# Minibinder design against the Hiyaavirus head-to-tail stopper

The target was the head-to-tail stopper from Hiyaavirus.

Target sequence: MKQIPGFMMRHKIFVEPFIGTNAAGEVYGLKAEVKCHFIEKRQMVRNAQGEEVTSNSSYITTPDHRPKENSRVLTPTGGTAKVVAVEYNSWPGMDVPANTAVYLD

Starting minibinder: GLSKKEAIDYMWNLMKEAANALADDDDDDDGDSEDDRKAVSAYASFFYDRAKKADGSGSGTVSKAEFIAAMKSNAKMFPGKSLEKMVELA

Predicted structure:
């Protein structure tokens, strides 16, 4: 499977995968660095439950990146944001690079 | 108009120029990986074929404007800010 050219992914983020909740609060897994194209743009997106949610930023990266909703993301601007929706873009039968788009609150 | 081969070269130069213009850290990315070349060729071939199909003229070539229009119609296939920059630079 072809992927977006590496030279278009000039931003770095850190993703802490959402594991679950315990008595102390939300639990996250190991922080992982992800190369991506980071976008600050407000838009309405649909989450996995079909609900419309507001996203203030997003990133696009390789199709093997599959974070859970509620994962925590450390953005290039120095803040943190929560994954509210994930979109897996592929075009089966076409020879075109696939990608994952991740929408943040 | 452009041939398919010319569209691939045009896309490569345009994407590299846009990516370098959007770079924040002055990092000079002169990388020319085989995987990147294949990815760009795939994008360009797809947009060329769609532009040629939509043209209807049967001219056998595709104008730069038609090629850019095909890119804009398929923006989800690559980073949106990169698309905006490529349109600006085109």
């Amino acid at each position: 499977m072809k992927q977006i050219p590496g030279f278009m992914m000039r931003h770095k983020i850190f993703v802490e995968p959402f594991i679950g909740t315990n008595a102390a609060g939300e639990v996250y897994g190991l922080k992982a660095e992800v190369k991506c194209h980071f976008i600050e743009k407000r838009q309405m997106v649909r989450n996995a439950q079909g609900e419309e949610v507001t996203s203030n930023s997003s990133y696009i990266t390789t199709p093997d990146h599959r974070p859970k909703e509620n994962s925590r993301v450390l953005t290039p601007t120095g803040g943190t944001a929560k994954v509210v929706a994930v979109e897996y873009n592929s075009w089966p039968g076409m020879d075109v690079p696939a990608n994952t788009a991740v929408y943040l609150d | 108009g452009l041939s398919k081969k010319e569209a691939i070269d045009y896309m490569w130069n345009l994407m590299k120029e846009a990516a370098n213009a959007l770079a924040d850290d002055d990092d000079d990315d002169d990388g020319d990986s085989e995987d990147d070349r294949k990815a760009v060729s795939a994008y360009a071939s797809f947009f060329y074929d769609r532009a040629k199909k939509a043209d209807g003229s049967g001219s056998g070539t595709v104008s730069k404007a038609e090629f850019i229009a095909a890119m804009k119609s398929n923006a989800k296939m690559f980073p949106g800010k990169s698309l905006e920059k490529m349109v600006e630079l085109a």

All structures here were modeled, and every binding outcome is a prediction drawn from those models rather than a measurement.

## The binder's acidic loop and helix 2

Round 1 tried D24P in the binder's acidic loop, where Asp24 only grazed the target's His11. The variant ranked about level with the parent, the best design so far, and was not kept. Pro24 made no lasting contact with the target, so there was probably little to gain or lose in this setting.

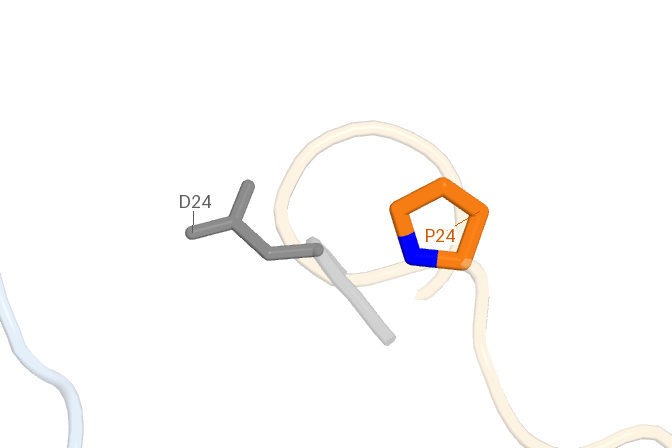
D24P, with the old binder laid onto the new pose and no target residue near enough to draw; close-ups show the old side chain in gray, the new one in orange and target residues in blue. These views use one predicted model apiece and draw its polar contacts as dashes; the description keeps to bonds found in a majority of the models.

In round 2, F46M replaced a helix 2 ring that rested against the target's Met94 and Val96. This swap was expected to reduce affinity and was dropped. The variant could not be placed reliably on the target. Methionine is also hydrophobic, but its thin, flexible chain may cover this patch less well than a flat ring.

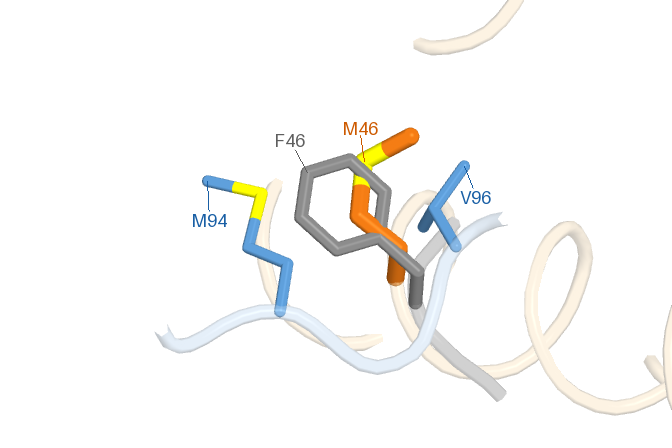
F46M with the target's Met94 and Val96.

## Around the target's His37 and Lys2

Round 3 reversed a charge in binder helix 4 with K81D. Lys81 had only brushed the target's His37. The variant ranked better and became the parent. Asp81 formed a hydrogen bond with His37 and lay against the target's Ile39. A short carboxylate can accept a hydrogen bond from histidine, which lysine cannot, and that likely explained the gain.

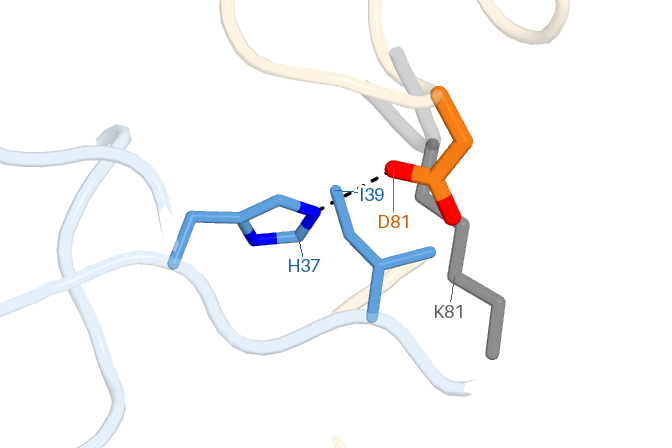
K81D with the target's His37 and Ile39.

Round 4 combined A42F/P79N. Binder Ala42, in helix 2, sat against the target's Lys2 and Asp95, while Pro79, in a loop, touched the target's Met8, His37 and Ile60. The pair was computed to be highly unfavorable and was discarded. No dependable binding arrangement emerged. Crowding by phenylalanine and loss of the proline's nonpolar ring were both plausible causes, and the round could not separate them.

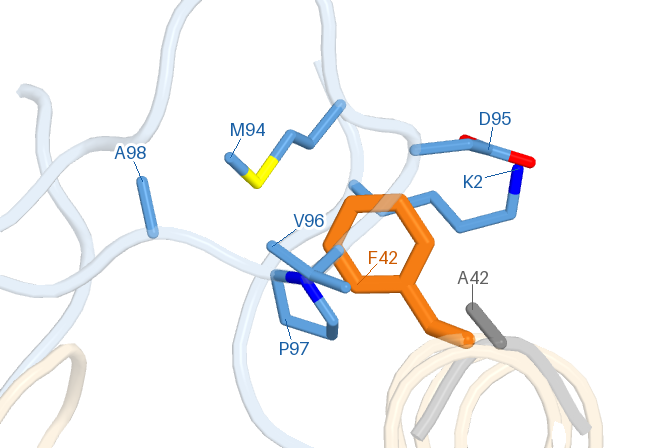
A42F, with the variant laid onto the earlier design's pose, beside the target's Lys2 and Met94 through Ala98.

The swaps in round 5 were A42S/N74F. Ala42 again started against the target's Lys2 and Asp95, and the binder's loop residue Asn74 had no consistent partner. Together they were expected to enhance affinity greatly, and both were carried forward. Ser42 stayed against Lys2 and hydrogen-bonded to it and to the backbone of Asp95, while Phe74 lightly touched the target's Trp91. A small hydroxyl seemed well suited to that polar spot, though neither swap was tested alone. Elsewhere, binder Asp81 settled against the target's His37, Ala19 and Leu22 lost contact with the target's Met8 and His37 respectively, and Lys16 came near the target's like-charged Arg10.

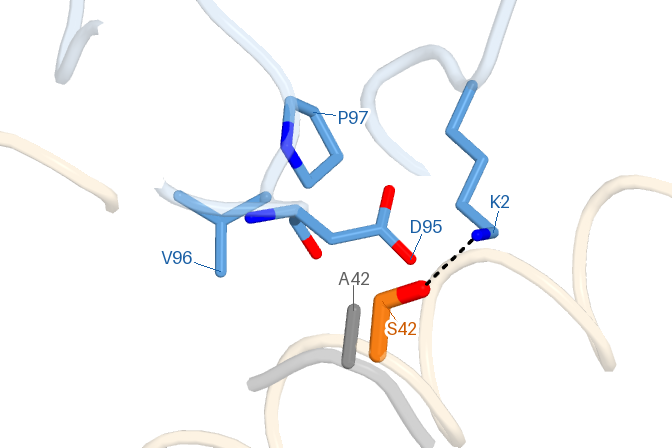
A42S with the target's Lys2, Asp95, Val96 and Pro97.

Round 6 made the single swap P79T, at a binder proline then lying against the target's His37 and Ile60. It ranked far worse, and proline stayed. The modeled complex was too uncertain to show new contacts. Threonine is similar in size, so the loss may have reflected proline's ring shape or its restraint on the loop backbone.

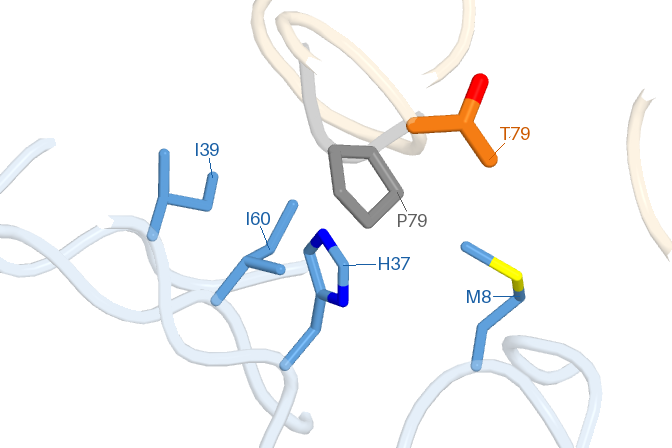
P79T with the target's Met8, His37, Ile39 and Ile60.

## Around the target's Glu87 and Pro5

K76I came in round 7. The binder's loop residue Lys76 formed a salt bridge with the target's Glu87, leaned on Asn89 and made a backbone hydrogen bond to Asn99. The swap was expected to reduce affinity sharply and was rejected. Ile76 lost those interactions and lay against the target's Trp91 instead. That hydrophobic contact, even with small gains elsewhere, apparently could not replace the polar network.

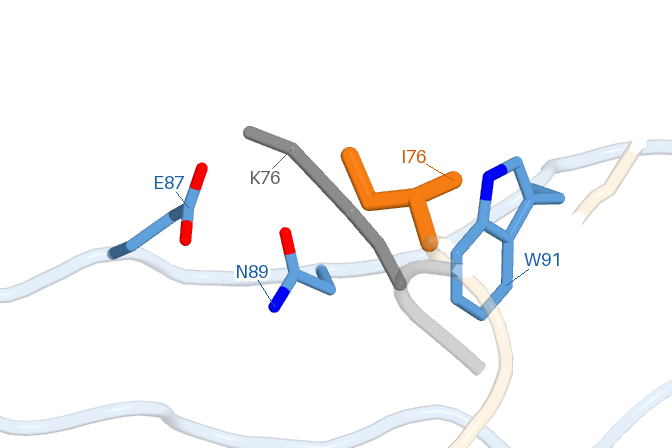
K76I with the target's Glu87, Asn89 and Trp91.

Round 8 paired A39K/E84Y. Binder Ala39, in helix 2, sat against the target's Pro5, and Glu84, in helix 4, skimmed the target's Lys41. The variant ranked far below the parent and was set aside. Its position on the target was unresolved. A long, charged lysine may not have fitted where a methyl group met Pro5, but the tyrosine could also have contributed.

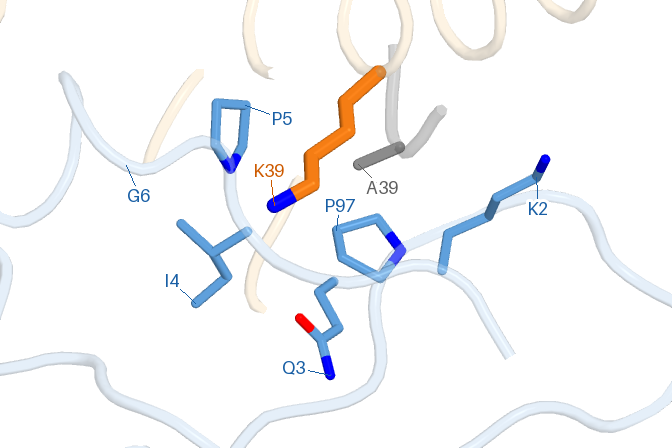
A39K with the target's Lys2 through Gly6 and Pro97.

Round 9 introduced methionine twice, with Y43M/P79M. Binder Tyr43, in helix 2, lay against the target's Pro5 and Pro97, and Pro79 against the target's His37 and Ile60. The result was computed to be strongly unfavorable, and neither swap was kept. The model gave no trustworthy complex. Both swaps traded a ring for a flexible chain, which may have loosened the fit, although the blame could not be divided.

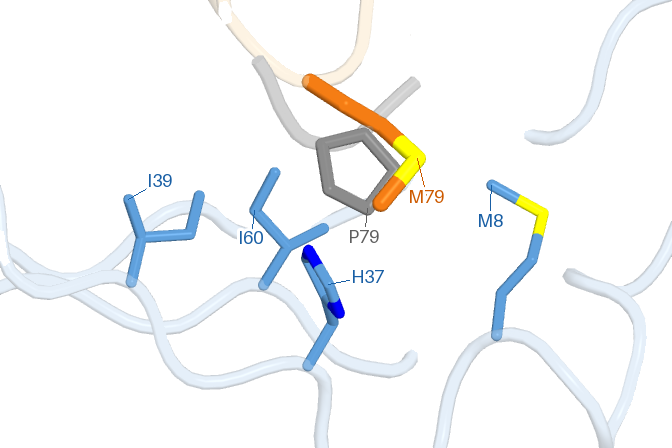
P79M with the target's Met8, His37, Ile39 and Ile60.

In round 10, M15V shortened a helix 1 side chain that touched the target's Pro5, Phe7 and Met8. A large drop in affinity was expected, so methionine remained. The variant found no well-defined placement. Valine probably lacked the reach for this hydrophobic cluster, and its branching close to the backbone also suits a helix less well.

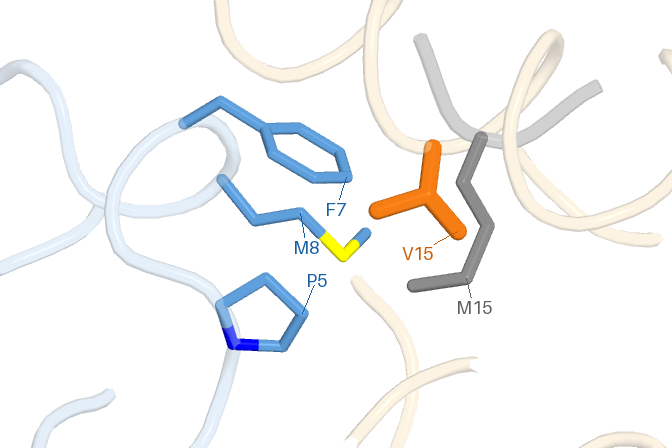
M15V, with the variant laid onto the earlier design's pose, beside the target's Pro5, Phe7 and Met8.

## Along the target's N-terminal stretch

Round 11 tested S42Y, at the binder serine that hydrogen-bonded to the target's Lys2 and the backbone of Asp95. The variant ranked much worse and went no further. Tyr42 touched both residues but made neither hydrogen bond, and binder Asp81 no longer nestled against the target's His37. Tyrosine's hydroxyl was likely held too far out to do the same job. A preference for small residues here would also fit the earlier variant containing Phe42.

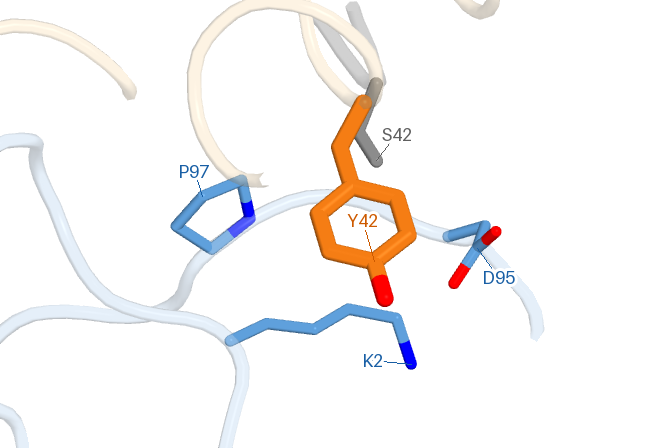
S42Y with the target's Lys2, Asp95 and Pro97.

Round 12 joined D28P/K38R. In the binder's acidic loop, Asp28 shared a backbone hydrogen bond with the target's Arg10 and a salt bridge with the target's Lys12. Lys38, in helix 2, just reached the target's Lys2. Expected affinity was essentially unchanged, and the parent was retained. Pro28 only brushed Arg10, and Arg38 stayed marginal at Lys2. Binder Lys16 was no longer near Arg10, so reduced repulsion may have offset the lost bonds, or those bonds may have been worth little.

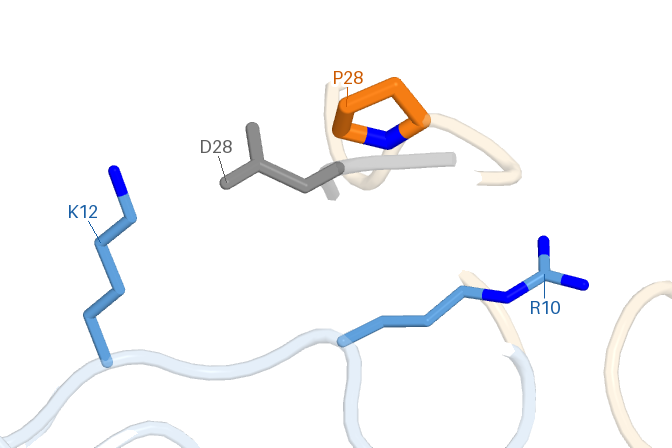
D28P with the target's Arg10 and Lys12.

Y43H, in round 13, altered the binder ring that met the target's Pro5 and Pro97. It was computed to be very unfavorable and was not adopted. No credible docking was obtained. Proline stacks well against broad aromatic faces, and the smaller, more polar histidine probably offered too little surface. This agreed with the result for the variant containing Met43.

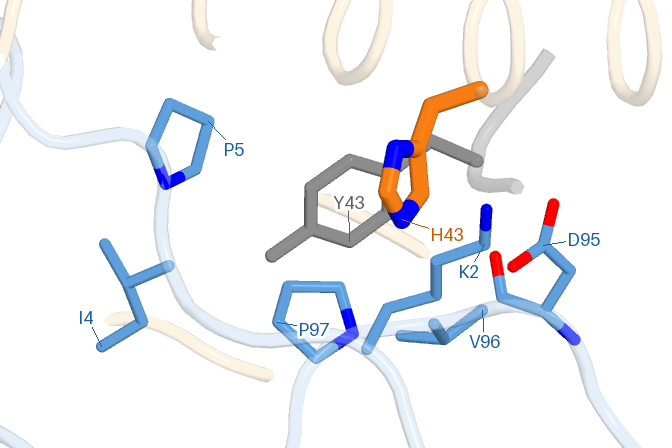
Y43H with the target's Lys2, Ile4, Pro5, Asp95, Val96 and Pro97.

Round 14 enlarged a helix 1 residue with A19Y, where the binder's alanine touched the target's Phe7. The swap ranked far worse and was dropped. Tyr19 reached the target's Phe7, Met8 and His37, and binder Lys38 gained contact with the target's Lys2, but Met15 lost the target's Pro5. The contacts alone did not explain so large a decline, though the bulky ring may have strained a close fit.

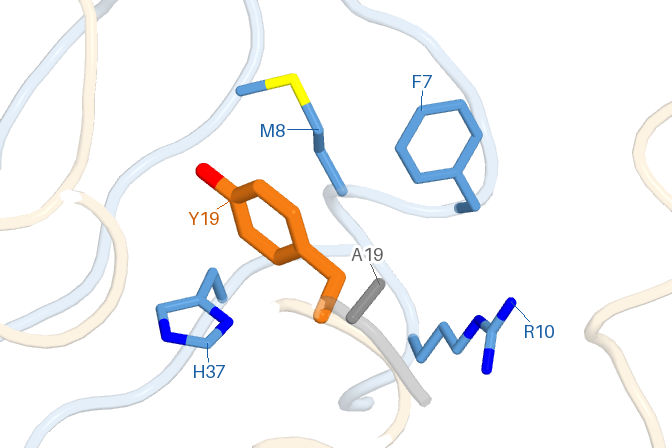
A19Y with the target's Phe7, Met8, Arg10 and His37.

Round 15 brought K16E/M86Y. Binder Lys16, in helix 1, lay along the target's Phe7 and near the positive Arg10, while Met86, in helix 4, grazed the target's Met8. The pair was expected to reduce affinity greatly, and the parent stood. The binding mode became uncertain. Glutamate might have relieved the repulsion, but it offers Phe7 less hydrocarbon surface, and the larger Tyr86 could equally have been responsible.

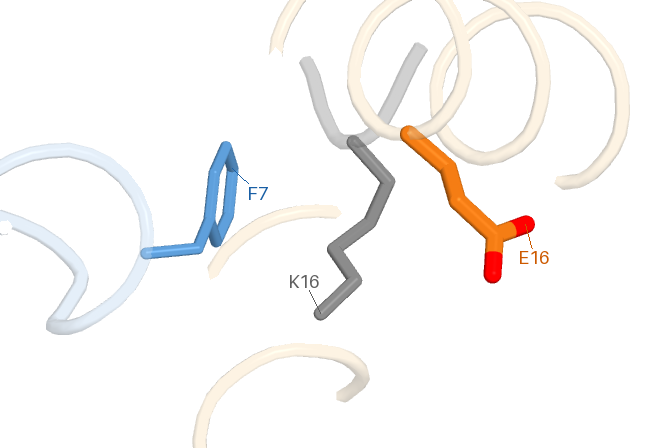
K16E with the target's Phe7.

## Binder helix 4, helix 2 and the loops

In round 16, S82I changed a helix 4 serine that made only glancing contact with the target's Met8 and His37. The swap was computed to be favorable, and the variant became the parent. Ile82 fitted against both residues, likely filling space that the small, polar serine had left open. Binder Asp27 also came to rest against the target's Arg10, while Met15 lost contact with the target's Pro5.

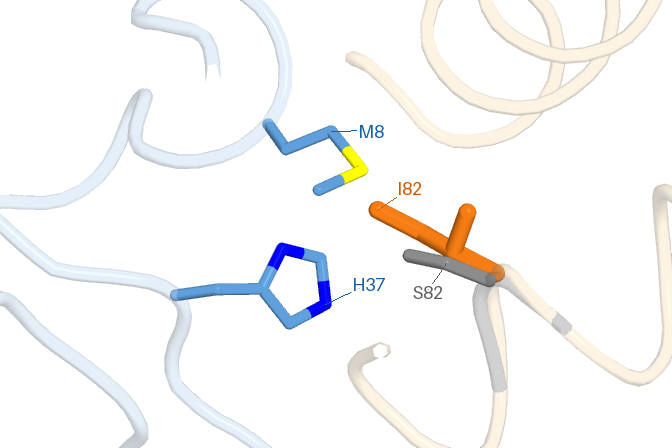
S82I with the target's Met8 and His37.

Round 17 applied D24P to this parent, in which binder Asp24 had no persistent contact with the target. It ranked worse and was not kept. Pro24 skimmed the target's Arg10, and binder Asp27 lost its contact with that arginine. Proline may have disturbed a loop arrangement specific to this parent, which would explain why the same swap had been neutral in round 1.

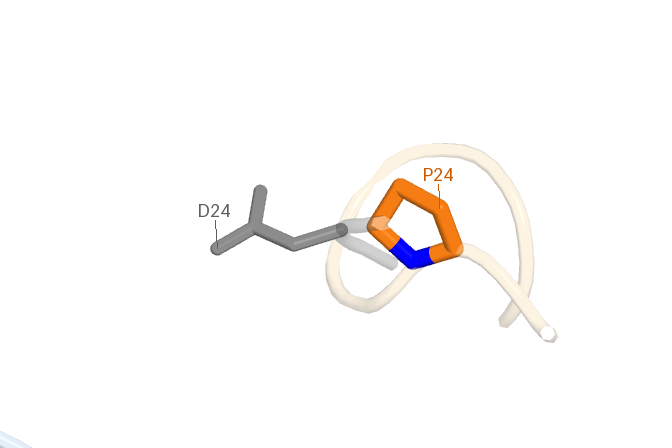
D24P, with no target residue close enough to be drawn.

Round 18 tried D36M in helix 2. Binder Asp36 touched the target's Pro5 and Phe7 and hydrogen-bonded to the backbone of Gly6. The swap was expected to reduce affinity markedly, so aspartate stayed. Met36 contacted all of these residues but lacked the hydrogen bond, and binder Tyr43 lost contact with the target's Val96. Despite the hydrophobic neighbors, the exposed backbone seemed to need a polar partner.

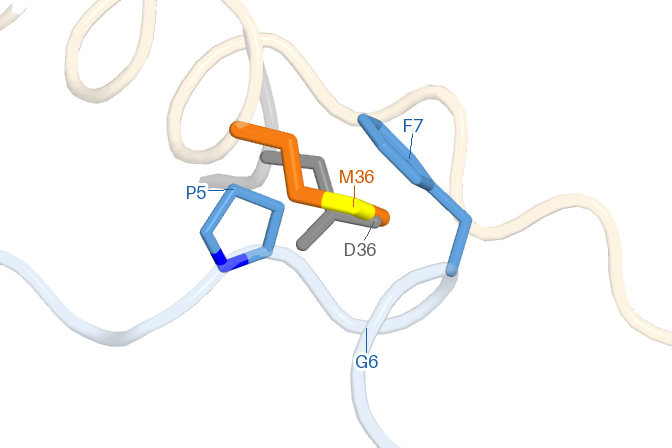
D36M with the target's Pro5, Gly6 and Phe7.

Round 19 made the charge reversal K76E, at the binder lysine that engaged the target's Glu87, Asn89 and Asn99. This was computed to be unfavorable and was rejected. Glu76 lost those interactions and only grazed the target's Trp91. Binder Ser42 also lost its hydrogen bond to the target's Asp95 backbone, while Phe74 gained contact with the target's Met94. As with isoleucine, the missing salt bridge was a likely cause, although the contacts did not clearly show why glutamate cost less.

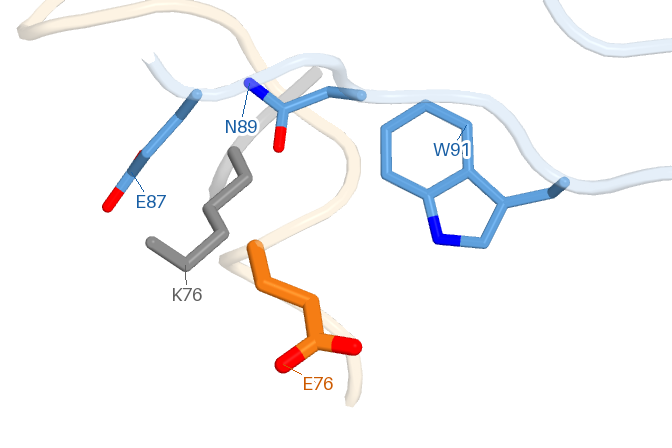
K76E with the target's Glu87, Asn89 and Trp91.

## The resulting interface

The best design overall came from round 16 and carried A42S/N74F/K81D/S82I. It ranked far better than the start, and its interface was modeled with confidence.

Final sequence: GLSKKEAIDYMWNLMKEAANALADDDDDDDGDSEDDRKAVSSYASFFYDRAKKADGSGSGTVSKAEFIAAMKSFAKMFPGDILEKMVELA

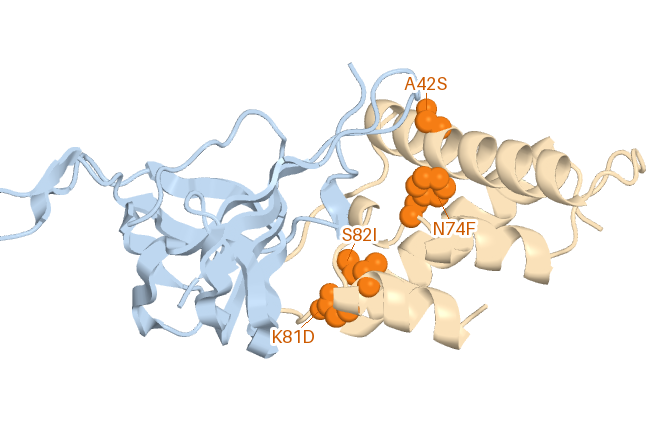
The whole final complex, with the target in pale blue, the binder in pale orange and side chains that differ from the start as orange spheres.

The predictions favored close nonpolar coverage of the target's Pro5, Phe7 and Met8. On the binder, this meant a long Met15 and a small Ala19, supported by Trp12, Lys16, Ala39 and Val40. They also favored the large aromatic rings of Tyr43 and Phe46 over the target's Met94, Val96 and Pro97. Around the target's Met8 and His37, the preferred binder residues were a rigid Pro79 and a hydrophobic Ile82. Binder Phe74 and Met77 covered the target's Trp91 in the final model, though their individual value was untested.

The favored polar contacts were specific: binder Asp36 to the target's Gly6 backbone, a small Ser42 to Lys2 and the Asp95 backbone, a positive Lys76 to Glu87, and Asp81 to His37. The predictions argued against bulky residues at binder positions 19 and 42, shortening Met15, replacing the rings at 43, 46 and 79, and trading a salt bridge or hydrogen bond at 76 or 36 for hydrophobic contact. Proline in the acidic loop brought no predicted benefit. The swaps that ranked better all built on positions with weak contacts or small side chains and left the established anchors in place.